Interviewer: How does the starting nanobody sit on this alphaproteobacterial acyltransferase?

Target: MGLKYSPLVRLRRALHGLLVVKCVQWYYTRIWGMHIGEDCRISLSAKLDKANPDGIHIGKSCAITFGAAILSHDFVNREHKQTRIGDYCFIGAHAVIMPGVTVGDHSIVATGAIVMRNVPPHSVVMGNPARVMEQNIQTGRWGMRIRETENAPADSAAPQAEKPKLEAVQ

Starting design: QVQLVESGGGLVQPGGSLRLSCAASRSGLDYWFTGWYRQAPGKERESVASHVKGESPSYADSVKGRFTISRDNAKNTVYLQMNSLKPEDTAVYYCTTIEEETNDQSWGQGTQVTVSS

Backbone model:
């Protein structure tokens, strides 16, 4: 960047991000009574179903990204359901998790996926309706993909792994 | 809700073989997903083998060529054939299934596999 930010500006940006994450998690768990594990990143624009907040279960270290919807109320059938996201999951931008779906641990829901069926653990799902596109994957914090090898041709299903920002975060 | 019962675990020497079975409490079930997962002491559960209906089976890199997932549709039983076993394969093995019609996911209670001299 041509403009060099001072260490104080960088610190302020990091602290602001932590406060937003903590406030969002506090709001959903304490005000709405949703069941959300530690260390999740939930976008301000995510839509967690407030018509049945007790039916929202999100495990630890998940990312729920921009415009993603986690539904627990089936308005058409007038049912409240239990919708579950496991640990270390990534829910892509504008993805929809339908009422009553369970997303298994260590799974990635791709951008725009419409998830109508359970997602097995350690899987990548994509599309409308979402289908399992990859199995036996590993994820870490916030559902970030972990690979045992650096072979790039095999990672077409990893929604965020190709971004150059990984180096900046470390 | 379907109950799954794993069997076939035990103690085996390195290089040996075991066949795990996962039997359902009811017959006539149609699974769109079947899978085997394992958890070693002090480690998180990890995937081992899986099968999506209409596709080829998929395996973790650590077990490719040694393990084979299969199913007997008449008995609603899922199998995991484990060959050339290594000490690092020691774990509790769990099966899971997801039914086509109900989308219900079921898990077994697990069976211990121990590979040691």
């Amino acid at each position: 960047m041509g403009l060099k930010y001072s260490p104080l500006v960088r610190l302020r940006r990091a602290l602001h991000g932590l406060l937003v994450v903590k406030c969002v998690q506090w709001y959903y768990t304490r005000i709405w009574g949703m069941h959300i594990g530690e260390d999740c990143r939930i976008s301000l624009s995510a839509k967690l179903d407030k018509a049945n907040p007790d039916g929202i279960h999100i495990g630890k270290s998940c990312a729920i990204t921009f415009g993603a919807a986690i539904l627990s109320h089936d308005f058409v059938n007038r049912e409240h359901k239990q919708t579950r996201i496991g640990d270390y999951c990534f829910i892509g931008a504008h993805a929809v998790i339908m009422p009553g779906v369970t997303v298994g641990d260590h799974s990635i829901v791709a951008t725009g996926a419409i998830v109508m069926r359970n997602v097995p653990p350690h899987s990548v799902v994509m599309g409308n309706p979402a289908r399992v596109m990859e199995q036996n994957i590993q994820t870490g914090r916030w559902g970030m993909r972990i690979r045992e090898t650096e072979n790039a041709p095999a990672d077409s299903a990893a929604p965020q792994a190709e971004k150059p920002k990984l180096e900046a975060v470390q | 809700q379907v109950q799954l019962v794993e069997s076939g675990g035990g103690l085996v020497q390195p290089g040996g073989s075991l066949r795990l079975s996962c039997a359902a409490s009811r017959s006539g079930l149609d699974y769109w997903f079947t899978g085997w997962y394992r958890q070693a002491p002090g480690k998180e559960r990890e995937s081992v083998a899986s099968h999506v209906k209409g596709e080829s089976p998929s395996y973790a890199d650590s077990v490719k060529g040694r393990f084979t997932i299969s199913r007997d549709n008449a008995k609603n039983t899922v199998y995991l054939q484990m060959n050339s076993l290594k000490p690092e394969d020691t774990a509790v093995y769990y099966c899971t299934t997801i039914e086509e019609e109900t989308n219900d996911q079921s898990w077994g209670q697990g069976t211990q596999v121990t590979v040691s001299s």

Designer: Numbered sequentially along each chain, the binder's Trp32, Phe33, Ile98 and Trp107 gather around target Pro120 and Pro121. CDR3 meets target Arg117 and Asn118, while CDR2 lies along target Arg131 to Asn136. Structures and binding effects alike are predictions and could be mistaken.

Interviewer: Binder Ser50 hydrogen-bonds to target Gln135, and Ser58 to target Asn136. Is S50L/S58A an improvement or a regression?

Designer: A large predicted regression, with no reliable docking. Both hydroxyls disappear, which probably leaves those target amides short of partners.

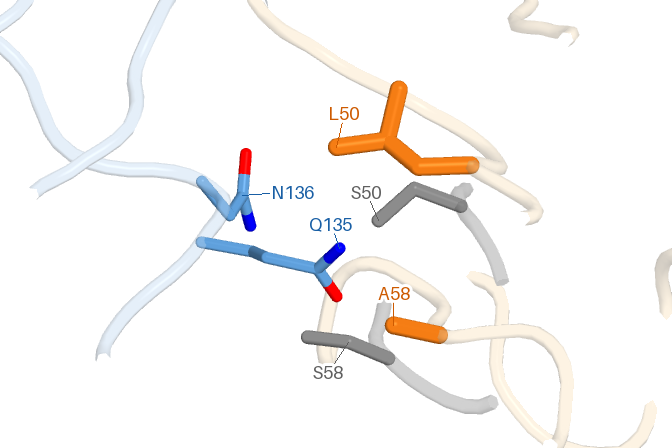
S50L/S58A near target Gln135 and Asn136, with old side chains gray, new ones orange and target residues blue. Here and below, any dashes link polar atoms that lie close in one sampled model; the text counts only contacts that most of the models share.

Interviewer: S50P/I98V changes that Gln135 partner again and shortens Ile98, which rests on target Asn118 and Pro120. Gain, loss or wash?

Designer: A heavy predicted loss, without a trustworthy pose. Proline lacks the hydroxyl and constrains the backbone, though the smaller valine could contribute.

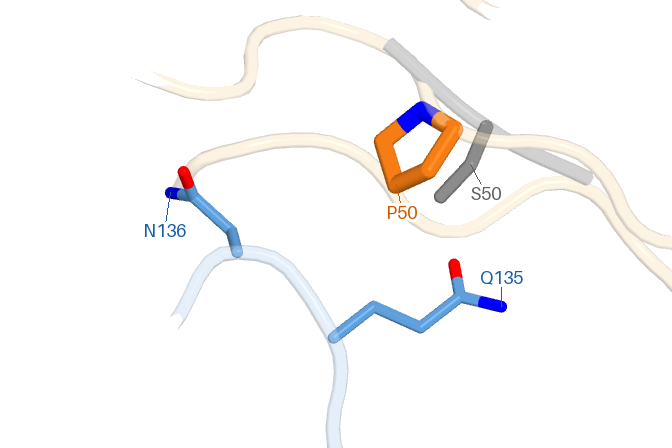
S50P beside target Gln135 and Asn136.

Interviewer: Glu55 forms a salt bridge with target Arg131, Ser56 has no steady partner, and Gln105 grazes target Asn118 and Pro121. Would E55R/S56P/Q105F lose grip?

Designer: No, its predicted grip tightens, and it becomes the baseline. The pose shifts, Arg55 brushes target Val132 and Met133, and Pro56 stays clear. Phe105 settles against target Thr102, Asn118 and Pro121. That ring's broad surface may outweigh the lost salt bridge, but its effect isn't isolated.

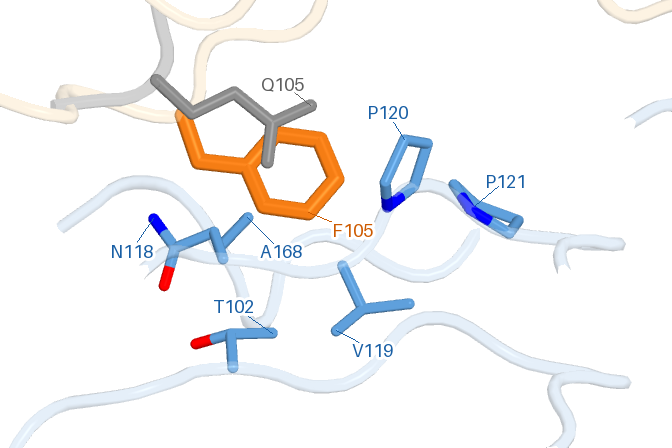
Q105F with target Thr102, Asn118 and Pro121.

Interviewer: Would S50L/Y59W compromise the hold? Ser50 bonds to target Gln135, while Tyr59 only skims target Asn136.

Designer: Yes, severely, in the prediction, and no convincing complex forms. Leucine again removes a hydrogen bond, and the added bulk at either position may be hard to accommodate.

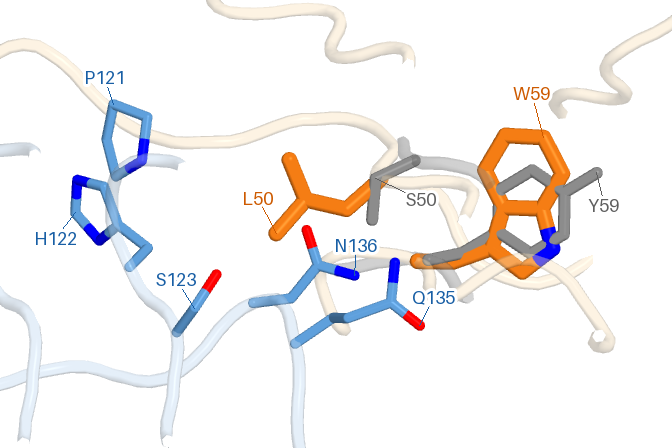
S50L/Y59W overlaid on the earlier pose, near target Gln135 and Asn136.

Interviewer: Ser58 lies against target Gln135 and bonds to Asn136 through both side chain and backbone. Does S58D/Y59A, which also trims its lightly touching neighbour, favour binding?

Designer: The prediction strongly disfavours it. The binder shifts, and both new residues merely graze target Asn136. Aspartate cannot donate a hydrogen bond as serine does, and the tyrosine may have supported the local structure.

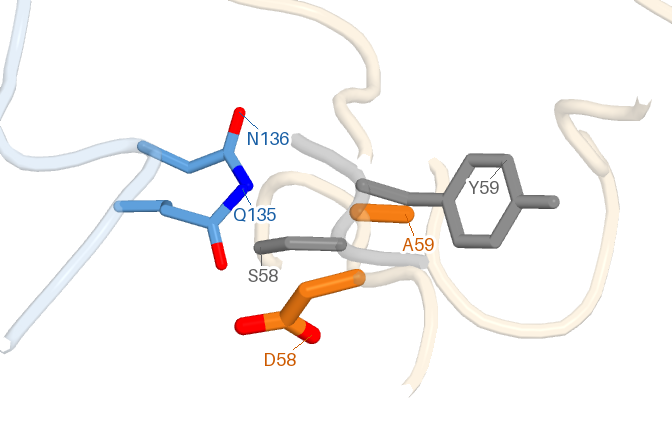
S58D/Y59A beside target Gln135 and Asn136.

Interviewer: Trp32 covers target Arg117, Pro120 and Val132, Arg55 brushes Val132, and Asn103 bonds to target Asn118. Does W32E/R55E/N103D improve on the baseline?

Designer: It is predicted to fall far behind, with no dependable pose. Trading a large ring for a charge over nonpolar proline and valine is my main suspect, but three acids arrive together.

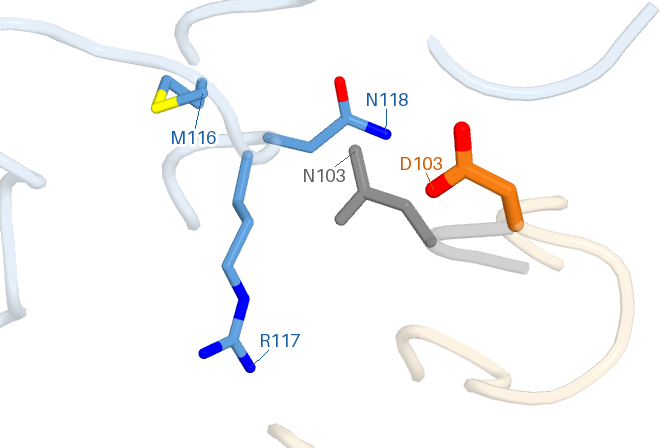
N103D overlaid on the earlier pose, near target Arg117 and Asn118.

Interviewer: Phe33 presses on target Pro120, and Tyr59 just reaches target Asn136. Quick check on F33K/Y59S?

Designer: A large computed loss, and the docking is uncertain. Aromatic rings fit well against proline, and flexible, charged lysine is probably a poor substitute. Losing the tyrosine may matter too.

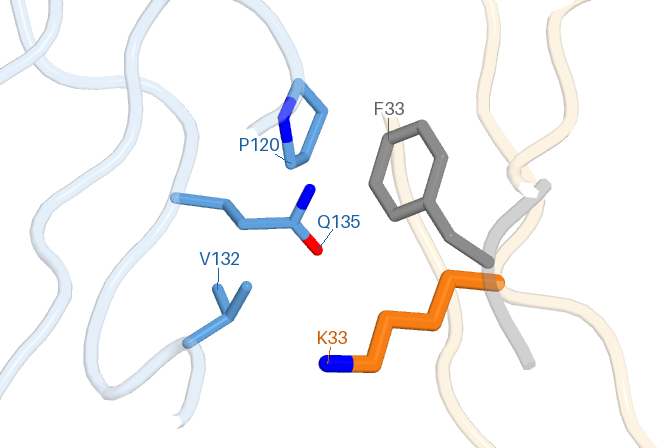
F33K with target Pro120, Val132 and Gln135.

Interviewer: Val52 touches target Val132, while Asn103 sits against target Arg117 and bonds to Asn118. Would V52L/N103D loosen the grip?

Designer: No, the modelled grip tightens, so both replacements join the baseline. Leu52 additionally reaches target Gln135. Asp103 keeps the Asn118 bonds and adds a salt bridge to Arg117. The pose shifts and binder Glu44 loses its bond to target His106, but extra packing and charge pairing plausibly compensate. N103D alone therefore seems unlikely to explain the earlier collapse.

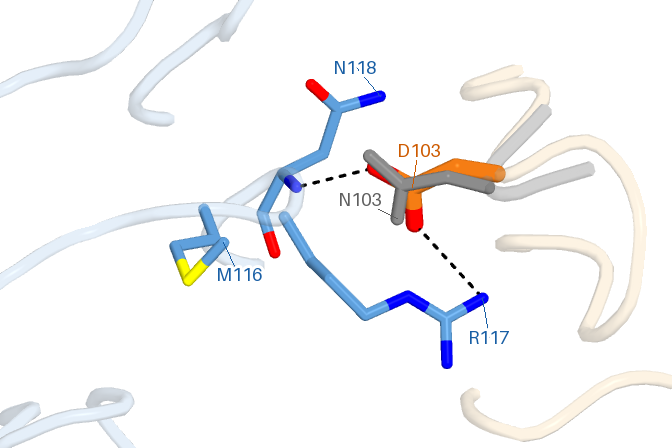
N103D beside target Met116, Arg117 and Asn118.

Interviewer: Leu52 now spans target Val132 and Gln135, and Ser58 bonds to target Asn136. Would L52S/S58T weaken the hold?

Designer: Yes, the expected hold is far weaker, with no credible placement. Serine gives up leucine's nonpolar surface, while threonine keeps a hydroxyl but adds a branch that may crowd it.

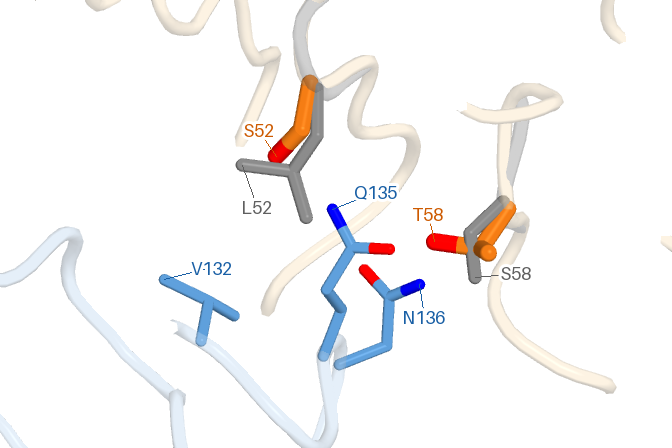
L52S/S58T overlaid on the earlier pose, near target Val132, Gln135 and Asn136.

Interviewer: Phe33 rests on target Pro120, Arg55 now bonds to the target's Val132 backbone despite nearby Arg131, and Glu101 has no steady partner. Is F33A/R55F/E101Y favourable?

Designer: It is strongly disfavoured in the prediction. None of the new residues keeps steady contact. Binder Arg45 also loses its backbone bond to target His122, and Glu100 its salt bridge to target Arg117. Removing a packing ring and a hydrogen-bond donor may loosen the wider interface.

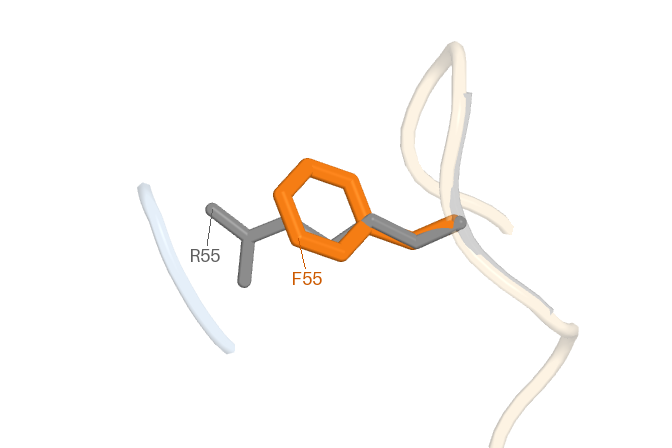
R55F, with the old binder overlaid on the new pose and no target residue close enough to draw.

Interviewer: S58R/F105L replaces the serine bonding to target Asn136 and the ring against target Thr102, Asn118 and Pro121. Improvement or regression?

Designer: Neither; it is predicted to perform about on par, and the baseline stays. Arg58 retains Gln135 packing and a backbone bond to Asn136, while Leu105 makes only glancing contacts. Binder Arg45 switches its backbone bond from target His122 to Gln138. So position 58 can do without a hydroxyl, perhaps because flexible arginine preserves the other contacts.

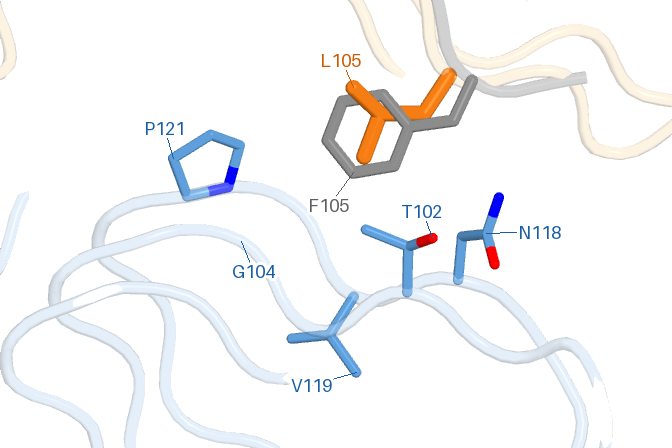
F105L with target Thr102, Asn118, Val119 and Pro121.

Interviewer: What about F33D/S58T, replacing the partners of target Pro120 and Asn136: gain, loss or wash?

Designer: A steep predicted loss, with no well-defined complex. A carboxylate against proline would shed water without finding a charge partner, and threonine's branch remains suspect.

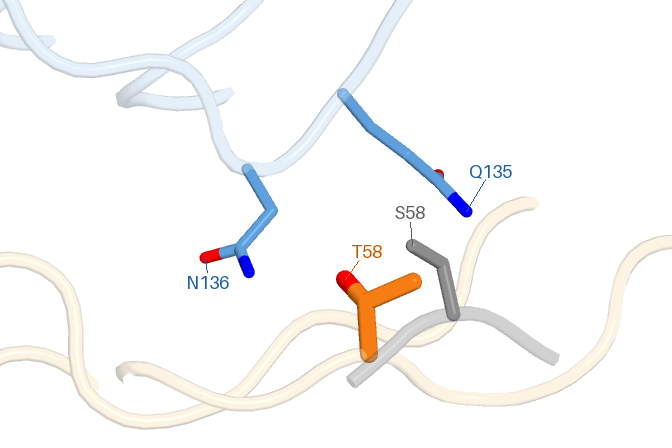
S58T beside target Gln135 and Asn136.

Interviewer: Arg55 bonds to the target's Val132 backbone, and Thr96 grazes target Pro121. Would R55H/T96L lose grip?

Designer: Yes, the computed grip loosens greatly, and no reliable pose emerges. Histidine may be too short for that bond, or leucine may crowd the residues around Pro121.

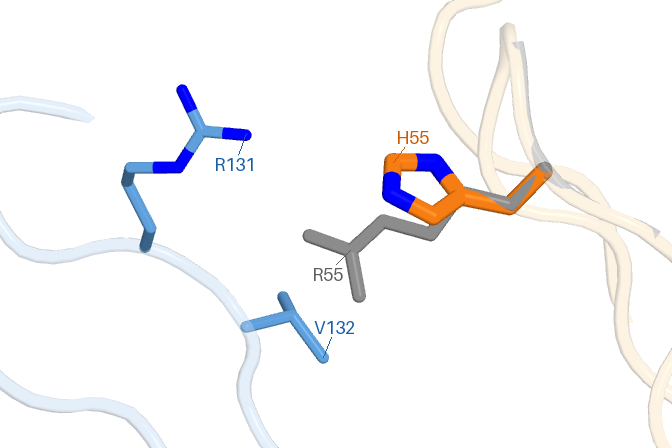
R55H overlaid on the earlier pose, near target Arg131 and Val132.

Interviewer: Leu29 and Tyr31, in CDR1, have no steady target contact. Would L29V/Y31F compromise the hold?

Designer: Unlikely; the predicted hold tightens, and this becomes the baseline. Neither new residue makes steady contact either, so contacts don't explain the gain. They might help position neighbouring Trp32 and Phe33, but that is conjecture.

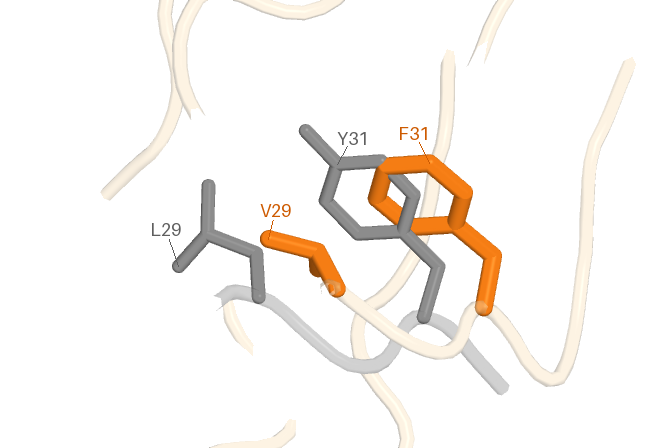
L29V/Y31F, with no target residue close enough to draw.

Interviewer: Trp32 still covers target Arg117, Pro120 and Val132, and Ser58 bonds to target Asn136. Does W32D/S58Y favour binding?

Designer: The prediction heavily disfavours it and finds no secure docking. Even with Arg117 nearby, an acid probably cannot replace tryptophan's packing, and a rigid tyrosine may not fit where arginine could bend.

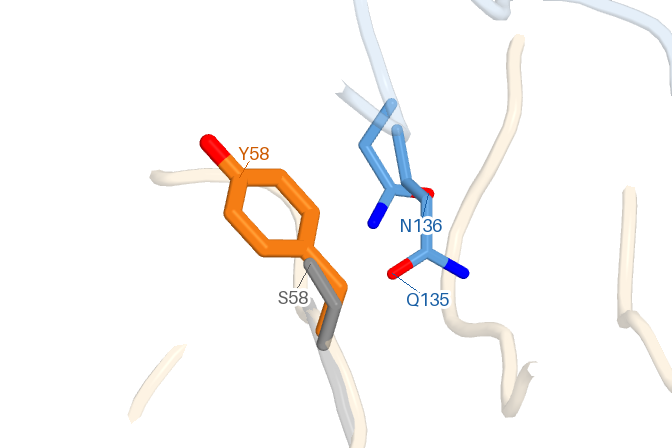
S58Y overlaid on the earlier pose, near target Gln135 and Asn136.

Interviewer: Phe33 meets target Pro120, and Ser50 now bonds to both target Gln135 and Asn136. Is F33L/S50T better or worse?

Designer: Far worse as modelled, with no convincing placement. Both replacements are conservative, so shape may matter: leucine lacks the flat face, and threonine adds a methyl. Either could be responsible.

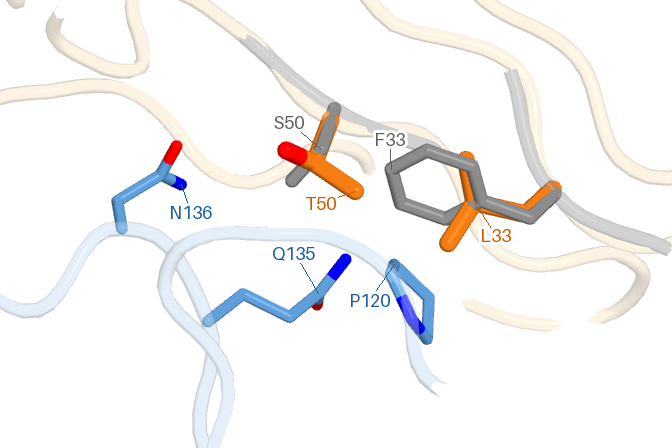
F33L/S50T overlaid on the earlier pose, near target Pro120, Gln135 and Asn136.

Interviewer: Leu52 contacts target Val132 and Gln135, and Phe105 contacts target Thr102, Asn118 and Pro121. Is L52V/F105L a gain or a loss?

Designer: A predicted loss, though less severe. Val52 keeps both partners, but Leu105 only brushes target Asn118 and Val119, and binder Glu44 loses a salt bridge to target Lys60. Thinner packing is plausible, although F105L was tolerated alongside S58R, so I can't blame it alone.

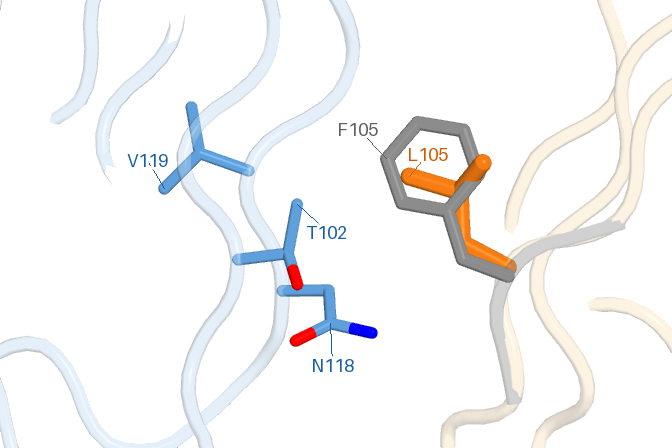
F105L near target Thr102, Asn118 and Val119, with the old binder overlaid on the new pose.

Interviewer: Which design comes out best overall?

Designer: The one carrying L29V/Y31F/V52L/E55R/S56P/N103D/Q105F. It is predicted to bind far better than the start, with a confidently modelled interface.

Final design: QVQLVESGGGLVQPGGSLRLSCAASRSGVDFWFTGWYRQAPGKERESVASHLKGRPPSYADSVKGRFTISRDNAKNTVYLQMNSLKPEDTAVYYCTTIEEETDDFSWGQGTQVTVSS

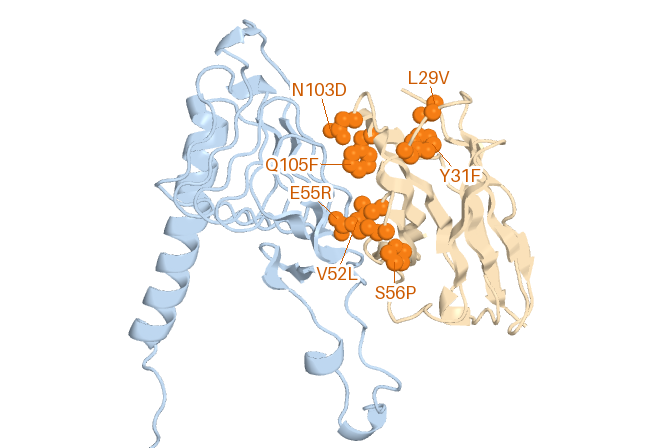
The final complex, with the target pale blue, the binder pale orange and side chains that differ from the start as orange spheres.

Interviewer: What does this target want from a binder?

Designer: The predictions favour aromatic cover around target Pro120 and Pro121, from binder Trp32, Phe33, Tyr37, Phe105 and Trp107, supported by Ile98. They favour an acid at binder position 103, pairing with target Arg117 while bonding to Asn118. Along target Val132 to Asn136, they prefer leucine at 52, arginine at 55 and small hydrogen-bonding serines at 47, 50 and 58, though arginine can be tolerated at 58.

Since replacements always came in groups, individual preferences remain inferences. Still, the predictions argue against putting charges or smaller side chains at 32 or 33, replacing Ser50 or Tyr59, or placing branched or aromatic residues at 58.